Mutating a minibinder against a RimJ/RimL acetyltransferase

The target is a RimJ/RimL family protein N-acetyltransferase from Bacteroidota: MEIYDTDRLVLKPTTEEDSNFILELMNTAKWQKFIGDRGVRTVKDAEKYISDNYVLQRERLGYSTFTVIRKIDEKKLGVVGLYDRAGLEGIDLGFAFLEKNEGQGYAFEASKMLVELSFNKFGLSELKAITNTDNLASQKLLVKLGFIKNGLVQLNSESPKVLLYTLHKQL

The starting design is a 76-residue minibinder: LEEELEKFPEKARRLLRPKARKLERLVDEGLTPDELQKVVADDIREIHEFARRNGDDQIRAYIDYLYAVAREALRR

The two are predicted to dock like this:
């Protein structure tokens, strides 16, 4: 599995070794509010979630979630990823960071690298992203990355409508 | 880490050695990783300018060296 890096960060493919971190991240107030409760309560739940959702997709598509690690102290800060999501055509970019790691440009730095990988290594010509209408920080980050707002989408009949953003590979 | 530094061109060694000593000193003085990251960000900007000015293509190796210095110091 290939590891990628930026000036400050390492993007490492998320594995079951990250289960403690994933458990912590998925149980933050922000994750619960904006991404939703996945029922992940224990390390074993997190291991299964990683296996079923991240590892299997990476085996199928060659990409999934990356754990974002800060070079200076090797702390896990958050995740960025590319997802084949039910209810959405195409591949969407997502990110989630611990609150204490926000405000220092880490989410942008990691996401920008993943956008570059998407177009130049993973063979994608377009990316999507979805975010809640009240998630202003996510919306600002997507605009900074060059995504264009493209209306609302509903992933299924029981889900709230969310904002749809798109980004096309530039030639 | 000293062996890694010796493999770099002389001009790069002159740039990097004082920065490495500074990072070690700042860790000894008790700077946290967050505070140290801000210092390294300034050093990274200087490395980019050095590489541009000198046509040097080893920027990543220089940055990796400074992070290795900082990590080693923080482990002590």
């Amino acid at each position: 599995m290939e590891i990628y890096d930026t000036d400050r960060l390492v993007l490492k493919p998320t594995t079951e070794e990250d289960s403690n971190f994933i458990l912590e991240l998925m149980n933050t107030a922000k994750w619960q509010k904006f991404i939703g409760d996945r029922g992940v309560r224990t390390v074993k739940d997190a291991e299964k979630y990683i296996s079923d959702n991240y590892v299997l997709q990476r085996e199928r598509l060659g990409y999934s979630t990356f754990t974002v690690i800060r070079k200076i102290d090797e702390k896990k800060l958050g995740v960025v990823g590319l997802y084949d999501r039910a209810g959405l055509e195409g591949i969407d970019l997502g990110f989630a960071f611990l609150e204490k790691n926000e405000g220092q440009g880490y989410a942008f730095e990691a996401s920008k690298m993943l956008v570059e990988l998407s177009f130049n290594k993973f063979g994608l010509s377009e990316l999507k992203a979805i975010t809640n209408t009240d998630n202003l920080a996510s919306q600002k980050l997507l605009v900074k990355l060059g995504f264009i707002k493209n209306g609302l989408v509903q992933l299924n009949s029981e889900s709230p409508k969310v904002l749809l953003y798109t980004l096309h590979k530039q030639l | 880490l000293e062996e890694e530094l010796e493999k770099f061109p002389e001009k790069a060694r002159r740039l990097l050695r004082p920065k490495a000593r500074k990072l070690e000193r700042l860790v000894d003085e008790g700077l946290t990783p967050d505070e140290l990251q801000k210092v390294v960000a300034d050093d990274i900007r200087e490395i980019h300018e050095f590489a541009r000015r000198n046509g040097d293509d080893q920027i990543r190796a220089y940055i990796d060296y400074l992070y290795a210095v900082a990590r080693e110091a923080l482990r002590r």

The site lies mostly on two target loops. One carries Asp5, Thr6, Asp7 and Arg8, and the other carries Lys71, Ile72, Asp73 and Glu74, just after Arg70 on a strand. It is a highly charged surface with a hydrophobic spot at Ile72, and the binder meets it with its third and fourth helices.

All structures and outcomes here are computer predictions, not measurements. Each design makes one mutation in the incumbent, the best binder so far.

The first design changes binder Ile63 to Met in helix 4, where the isoleucine only grazes target Asp7. Does this undermine what the incumbent already does well?

Result: Yes, predicted binding weakens, and the starting design stays. The variant cannot be placed on the target with confidence, and so faint an original contact does not explain the loss.

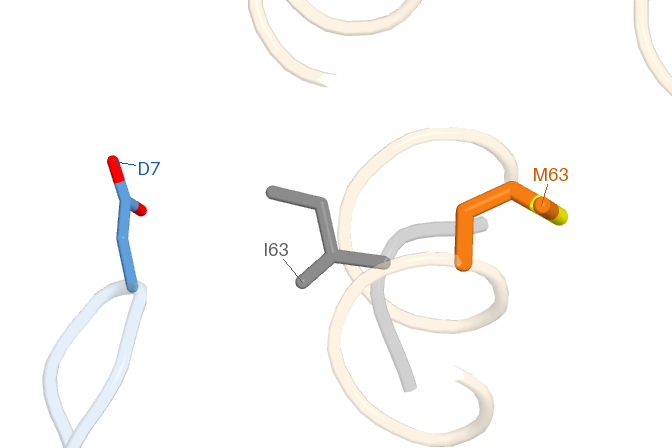
Ile63 to Met near target Asp7, overlaid on the earlier design's pose, with the old side chain gray, the new one orange and the target's residue blue. Throughout, dashed lines are the polar contacts of just the one model drawn; the text goes by what most predictions agree on, which may be fewer bonds.

Binder Arg71, also in helix 4, hydrogen bonds to the backbone of target Lys71 and rests against Ile72 and Glu74. Compared with the incumbent, does changing Arg71 to Ala improve predicted binding?

Result: No, predicted binding declines, and Arg71 stays. No reliable complex emerges, probably because alanine has neither the reach nor the side-chain hydrogen bond donors to make those contacts.

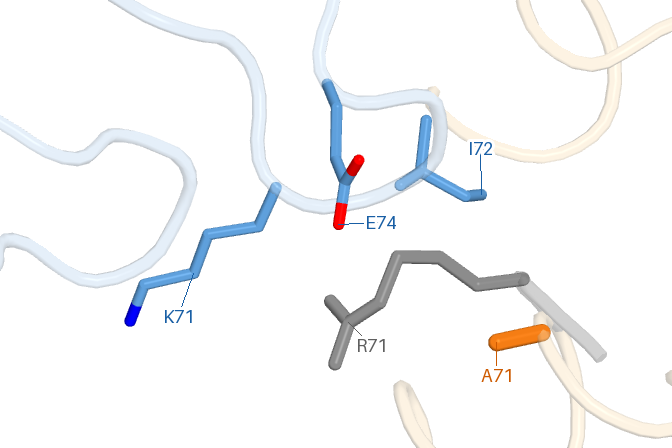
Arg71 to Ala, with target Lys71, Ile72 and Glu74.

In helix 3, binder His48 lies at the edge of contact with target Asp7. What does changing His48 to Arg do to predicted affinity?

Result: Predicted affinity increases, and this design becomes the incumbent. Arg48 forms a salt bridge with target Asp7. Arginine is longer than histidine and dependably positive, which likely turns a near miss into a useful charge pair.

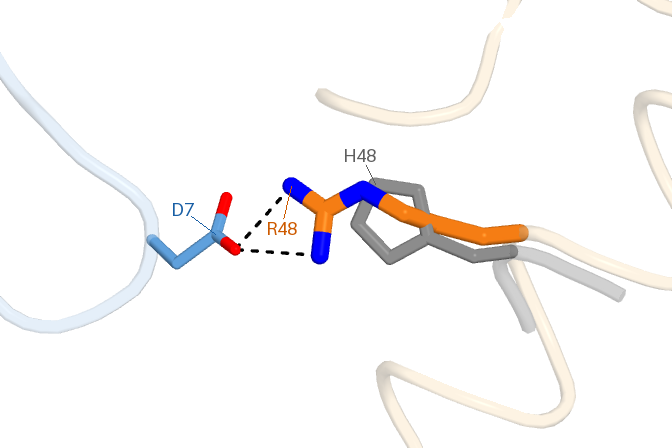
His48 to Arg, with target Asp7.

Binder Asp34, in helix 3, makes a salt bridge with target Arg70. What is the call on Asp34 to Phe: keep, cut or indifferent?

Result: Cut; predicted binding worsens sharply. The model finds no convincing placement for the binder. Phenylalanine removes the negative charge and adds a bulky nonpolar ring, and either could be responsible.

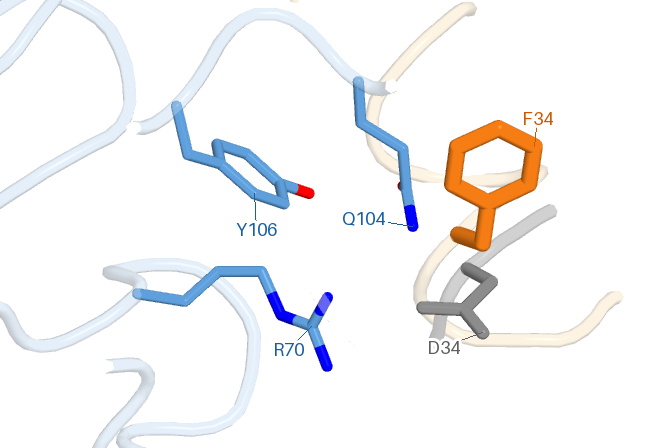
Asp34 to Phe, with target Arg70, Gln104 and Tyr106.

Next door, binder Pro33 sits against target Asp73. Does changing Pro33 to Lys undermine the incumbent's modelled hold on the target?

Result: Yes, modelled binding is weaker, so proline stays. Lysine near an aspartate looks attractive on paper, but the complex is too uncertain to show a salt bridge or to explain the decline.

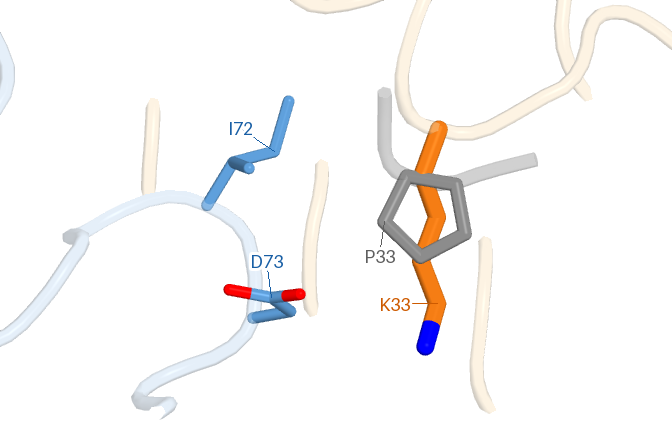
Pro33 to Lys, with target Ile72 and Asp73.

In the incumbent, binder Arg71 retains its earlier contacts and also forms a salt bridge with target Glu74. Does changing Arg71 to Tyr improve predicted binding?

Result: No, predicted binding declines steeply, and the mutation is dropped. There is no trustworthy structure to inspect, but a rigid, neutral ring probably cannot reproduce arginine's backbone hydrogen bond, and it offers no charge for the glutamate.

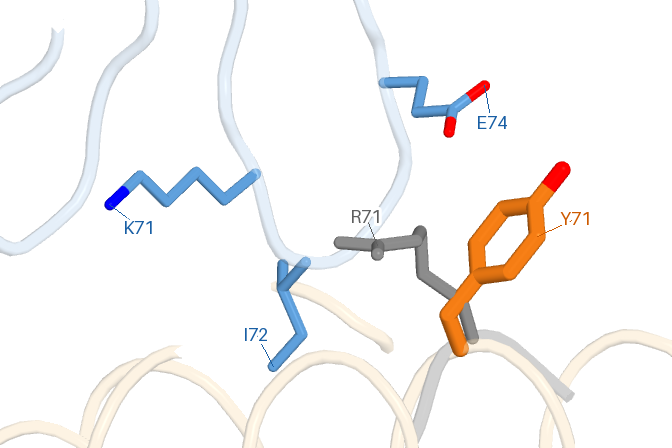
Arg71 to Tyr, with target Lys71, Ile72 and Glu74.

Changing binder Arg71 to Lys preserves the positive charge beside target Lys71, Ile72 and Glu74. How does it affect computed affinity?

Result: Computed affinity decreases, and arginine remains. The binder's placement is again uncertain. Charge alone seems insufficient, perhaps because lysine is shorter and lacks the flat guanidinium group that lets arginine pack and donate hydrogen bonds at once.

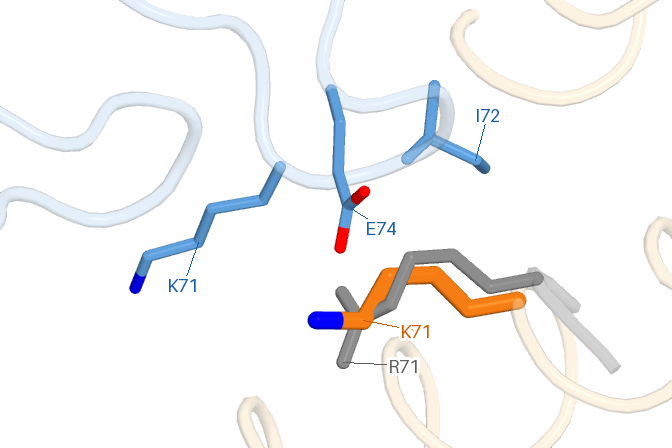
Arg71 to Lys, with target Lys71, Ile72 and Glu74.

Binder Asp64, in helix 4, lies close to another negative charge, target Asp5. Is Asp64 to Glu one to keep, one to cut, or a matter of indifference?

Result: Cut; expected binding worsens. Glu64 is still near target Asp5, so the longer side chain presumably leaves the repulsion unresolved. Binder Leu74 gains a contact with target Ile72, which is evidently too little to compensate.

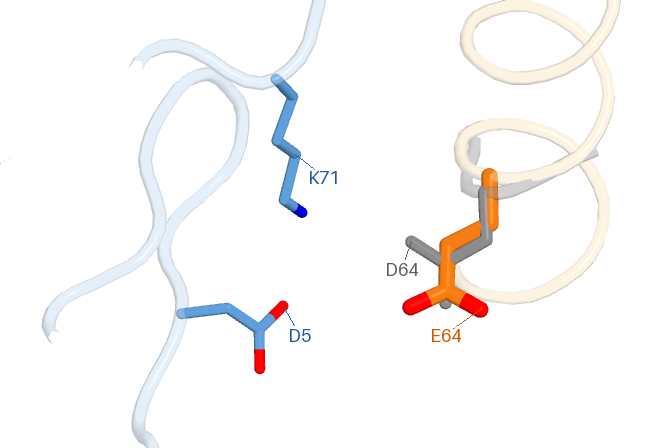
Asp64 to Glu, with target Asp5 and Lys71.

Binder Tyr67, in helix 4, spans both target loops, hydrogen bonding to the backbone of Asp7 and touching Asp7, Lys71 and Ile72. Does changing Tyr67 to Met undermine the incumbent?

Result: Yes, predicted binding is far weaker, and tyrosine stays. No dependable binding arrangement appears. A flexible methionine likely makes a poor substitute for the ring's broad surface, and it has no hydroxyl.

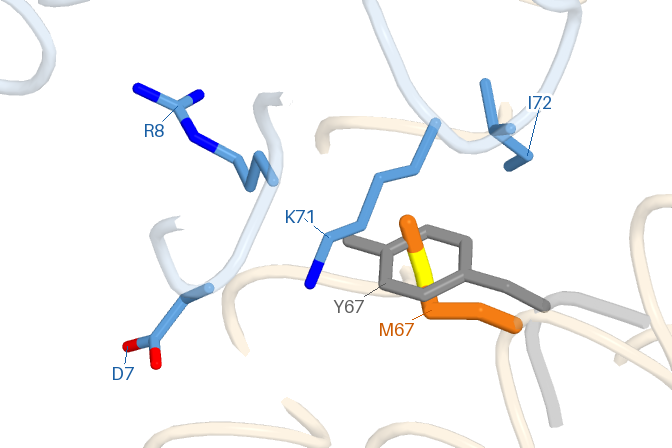
Tyr67 to Met, with target Asp7, Arg8, Lys71 and Ile72.

Changing binder Asp64 to Asn replaces the acid near target Asp5 with an amide of similar size. Is predicted binding better than the incumbent's?

Result: Yes, predicted binding improves, and Asn64 joins Arg48 in the incumbent. Asn64 hydrogen bonds to target Lys71, and the repulsion with Asp5 is gone, a plausible reason why it helps where glutamate does not. Elsewhere, binder Arg60 gains a salt bridge with target Asp7, plus packing and a backbone hydrogen bond at Thr6, while binder Tyr67 loses its contacts with target Asp7.

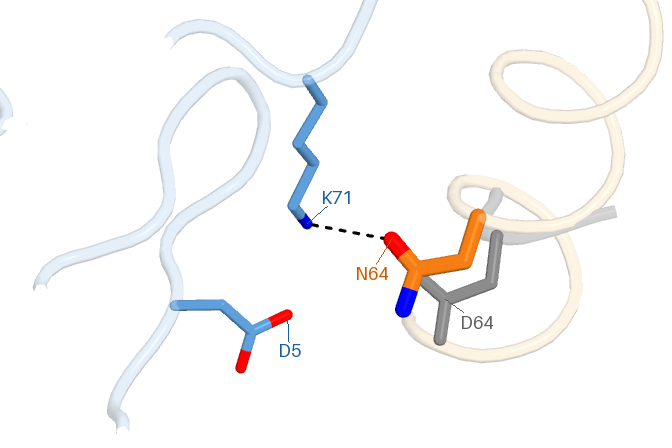
Asp64 to Asn, with target Asp5 and Lys71.

Binder Gln37, in helix 3, leans on target Arg8. What is the effect of Gln37 to Glu on modelled affinity?

Result: Modelled affinity increases greatly, and Glu37 is carried forward. It lies against target Arg70 and Ile72 and hydrogen bonds to Tyr106. Binder Leu36 regains contact with target Ile72, while binder Arg60 loses its hydrogen bond to target Thr6. A carboxylate is a good acceptor for a tyrosine hydroxyl, and the nearby target arginines probably favor its charge, although it forms no salt bridge here.

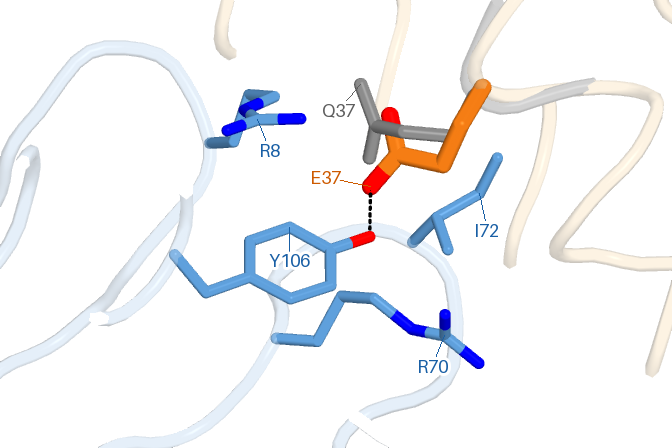
Gln37 to Glu, with target Arg8, Arg70, Ile72 and Tyr106.

Binder Ile44, in helix 3, rests on target Asp7. Keep, cut or indifferent: how does Ile44 to Val fare?

Result: Indifferent; predicted binding is about flat, so Ile44 stays. The smaller valine only brushes target Asp7, and binder Ala70 loses contact with target Ile72. Binder Glu37 gains packing with target Arg8 and Tyr106 and a salt bridge to Arg8, so gains and losses may cancel.

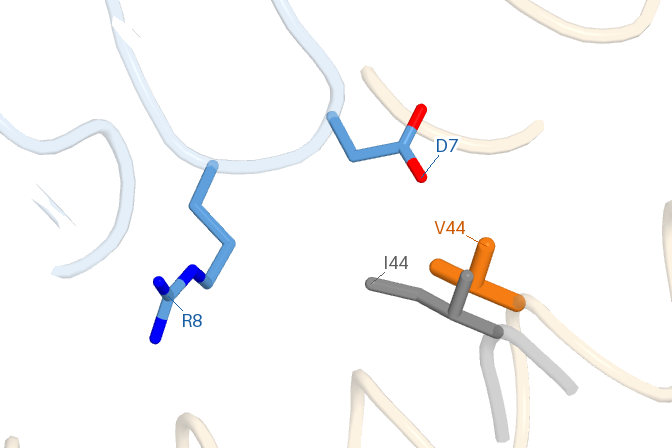
Ile44 to Val, with target Asp7 and Arg8.

Binder Arg60, in helix 4, forms salt bridges with target Asp5 and Asp7, hydrogen bonds to the Asp5 backbone and touches Asp5 and Thr6. It also sits near the positive target Lys71. Does changing Arg60 to Leu undermine the incumbent?

Result: No, predicted binding keeps pace, and the incumbent is unchanged. Leu60 only skims those residues, while binder Asn64 gains a hydrogen bond to target Asp5. That bond and relief from repulsion may offset the losses, or the salt bridges may contribute less than they appear to.

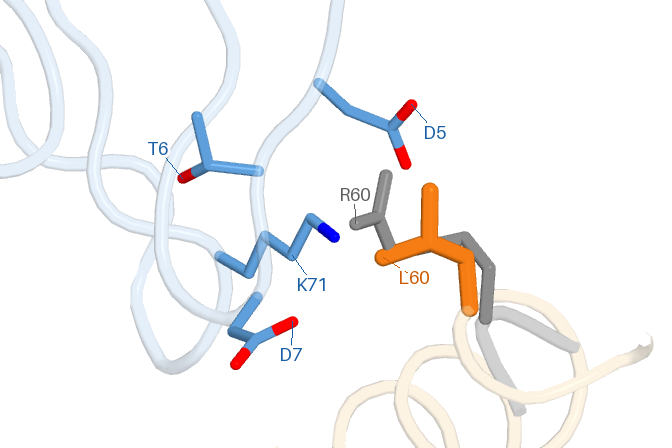
Arg60 to Leu, with target Asp5, Thr6, Asp7 and Lys71.

Binder Glu37 contacts target Arg70 and Ile72 and hydrogen bonds to Tyr106. Does changing Glu37 to Asp improve on the incumbent's computed binding?

Result: No, computed binding declines, and glutamate stays. Asp37 still reaches target Tyr106 and Ile72 but no longer lies against Arg70, and binder Ala70 loses target Ile72. Since the charge is the same, glutamate's extra length appears to matter.

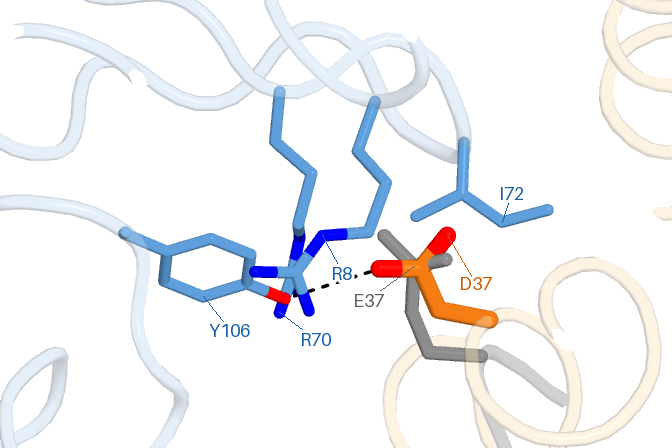
Glu37 to Asp, with target Arg8, Arg70, Ile72 and Tyr106.

Binder Ile63 now sits directly against target Asp7. What happens to expected affinity on changing Ile63 to Tyr?

Result: Expected affinity decreases sharply, and Ile63 stays. The model cannot settle on a complex, so contacts offer no explanation. Together with the methionine design, this suggests a preference for a compact, branched side chain.

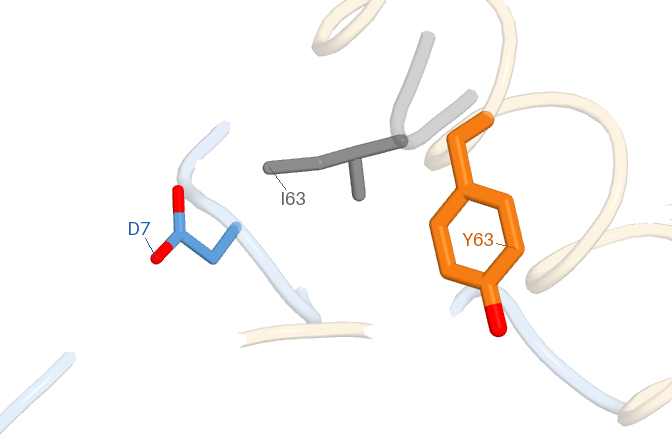
Ile63 to Tyr near target Asp7, overlaid on the earlier design's pose.

Binder Arg71 still hydrogen bonds to the backbone of target Lys71 and lies along Lys71, Ile72 and Glu74. What is the call on reversing its charge, Arg71 to Glu?

Result: Cut; predicted binding is much worse. Glu71 still touches target Ile72 and Glu74, but the backbone hydrogen bond is gone and two acids now sit together, both likely penalties. Binder Glu37 also loses its hydrogen bond to target Tyr106.

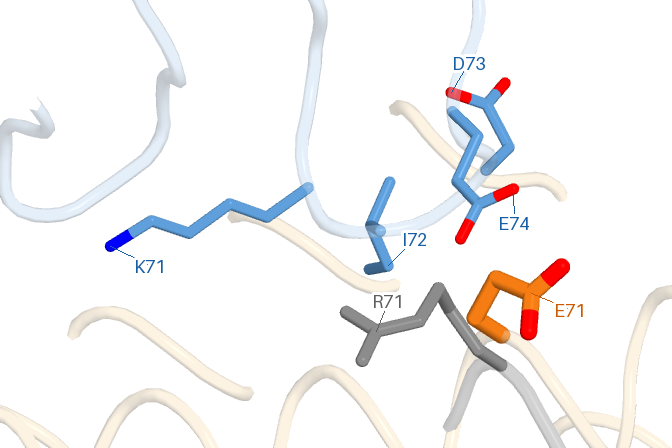
Arg71 to Glu, with target Lys71, Ile72, Asp73 and Glu74.

Binder Tyr67 now presses against target Arg8, Lys71 and Ile72. Does changing Tyr67 to Leu undermine what the incumbent does well?

Result: Yes, modelled binding weakens, and tyrosine is retained. Leu67 touches target Lys71 and Ile72 but misses Arg8, suggesting that it is too small to span both loops. Binder Leu36 and Ala70 lose target Ile72, and binder Arg71 stops packing against target Lys71. A new salt bridge from binder Glu37 to target Arg8 and a contact from binder Leu74 to target Ile72 do not make up the difference.

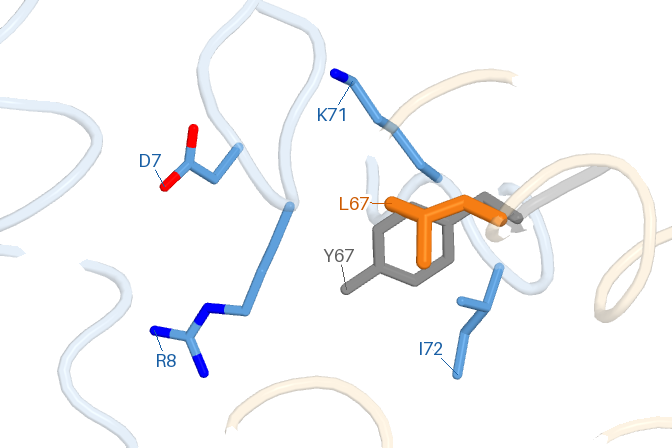
Tyr67 to Leu, with target Asp7, Arg8, Lys71 and Ile72.

Changing binder Pro33 to Ser puts a small polar side chain where proline meets target Asp73. Does predicted binding improve over the incumbent?

Result: No, predicted binding is on a par, and proline stays. Ser33 keeps the contact and adds a hydrogen bond to target Asp73, but binder Glu37 loses its bond to target Tyr106, possibly an even trade.

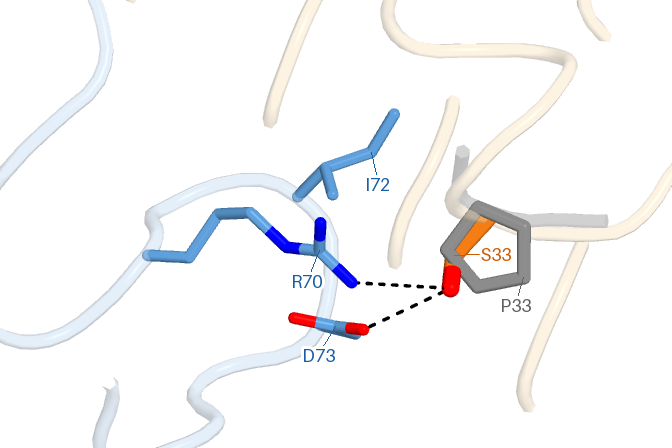
Pro33 to Ser, with target Arg70, Ile72 and Asp73.

The best design combines His48 to Arg, Asp64 to Asn and Gln37 to Glu, and is predicted to bind far better than the starting design, with a confidently modelled interface. Its sequence is: LEEELEKFPEKARRLLRPKARKLERLVDEGLTPDELEKVVADDIREIREFARRNGDDQIRAYINYLYAVAREALRR

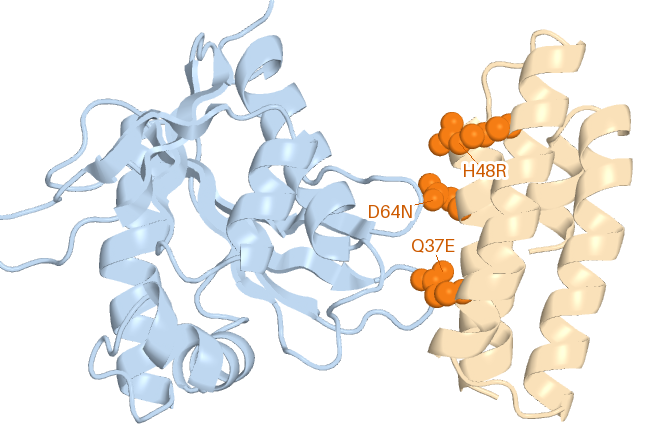
The final complex, with the target pale blue, the binder pale orange and the side chains that differ from the start as orange spheres.

The predictions favor a binder that surrounds target Ile72, here using Leu36, Glu37, Tyr67, Ala70 and Arg71, and complements the polar groups around it. Among the residues tried, binder position 37 does best with glutamate, an acid long enough to reach target Arg70 as well as Tyr106. Binder position 67 favors tyrosine's broad ring across both loops, and position 71 favors arginine, which bonds to the target backbone and which even lysine does not match.

Around that center, the predictions favor binder Arg48 facing target Asp7, a neutral Asn64 between target Asp5 and Lys71, and a compact Ile63. Binder Asp34 also appears worth keeping opposite target Arg70, though only a drastic replacement is tested. There is more latitude at binder positions 44, 60 and 33, which accept valine, leucine and serine respectively with little predicted change.

The predictions discourage acids at binder positions 64 and 71, where they face the target's own acids, along with longer or bulkier side chains at 63, phenylalanine at 34, lysine at 33, and trading the ring at 67 for leucine or methionine.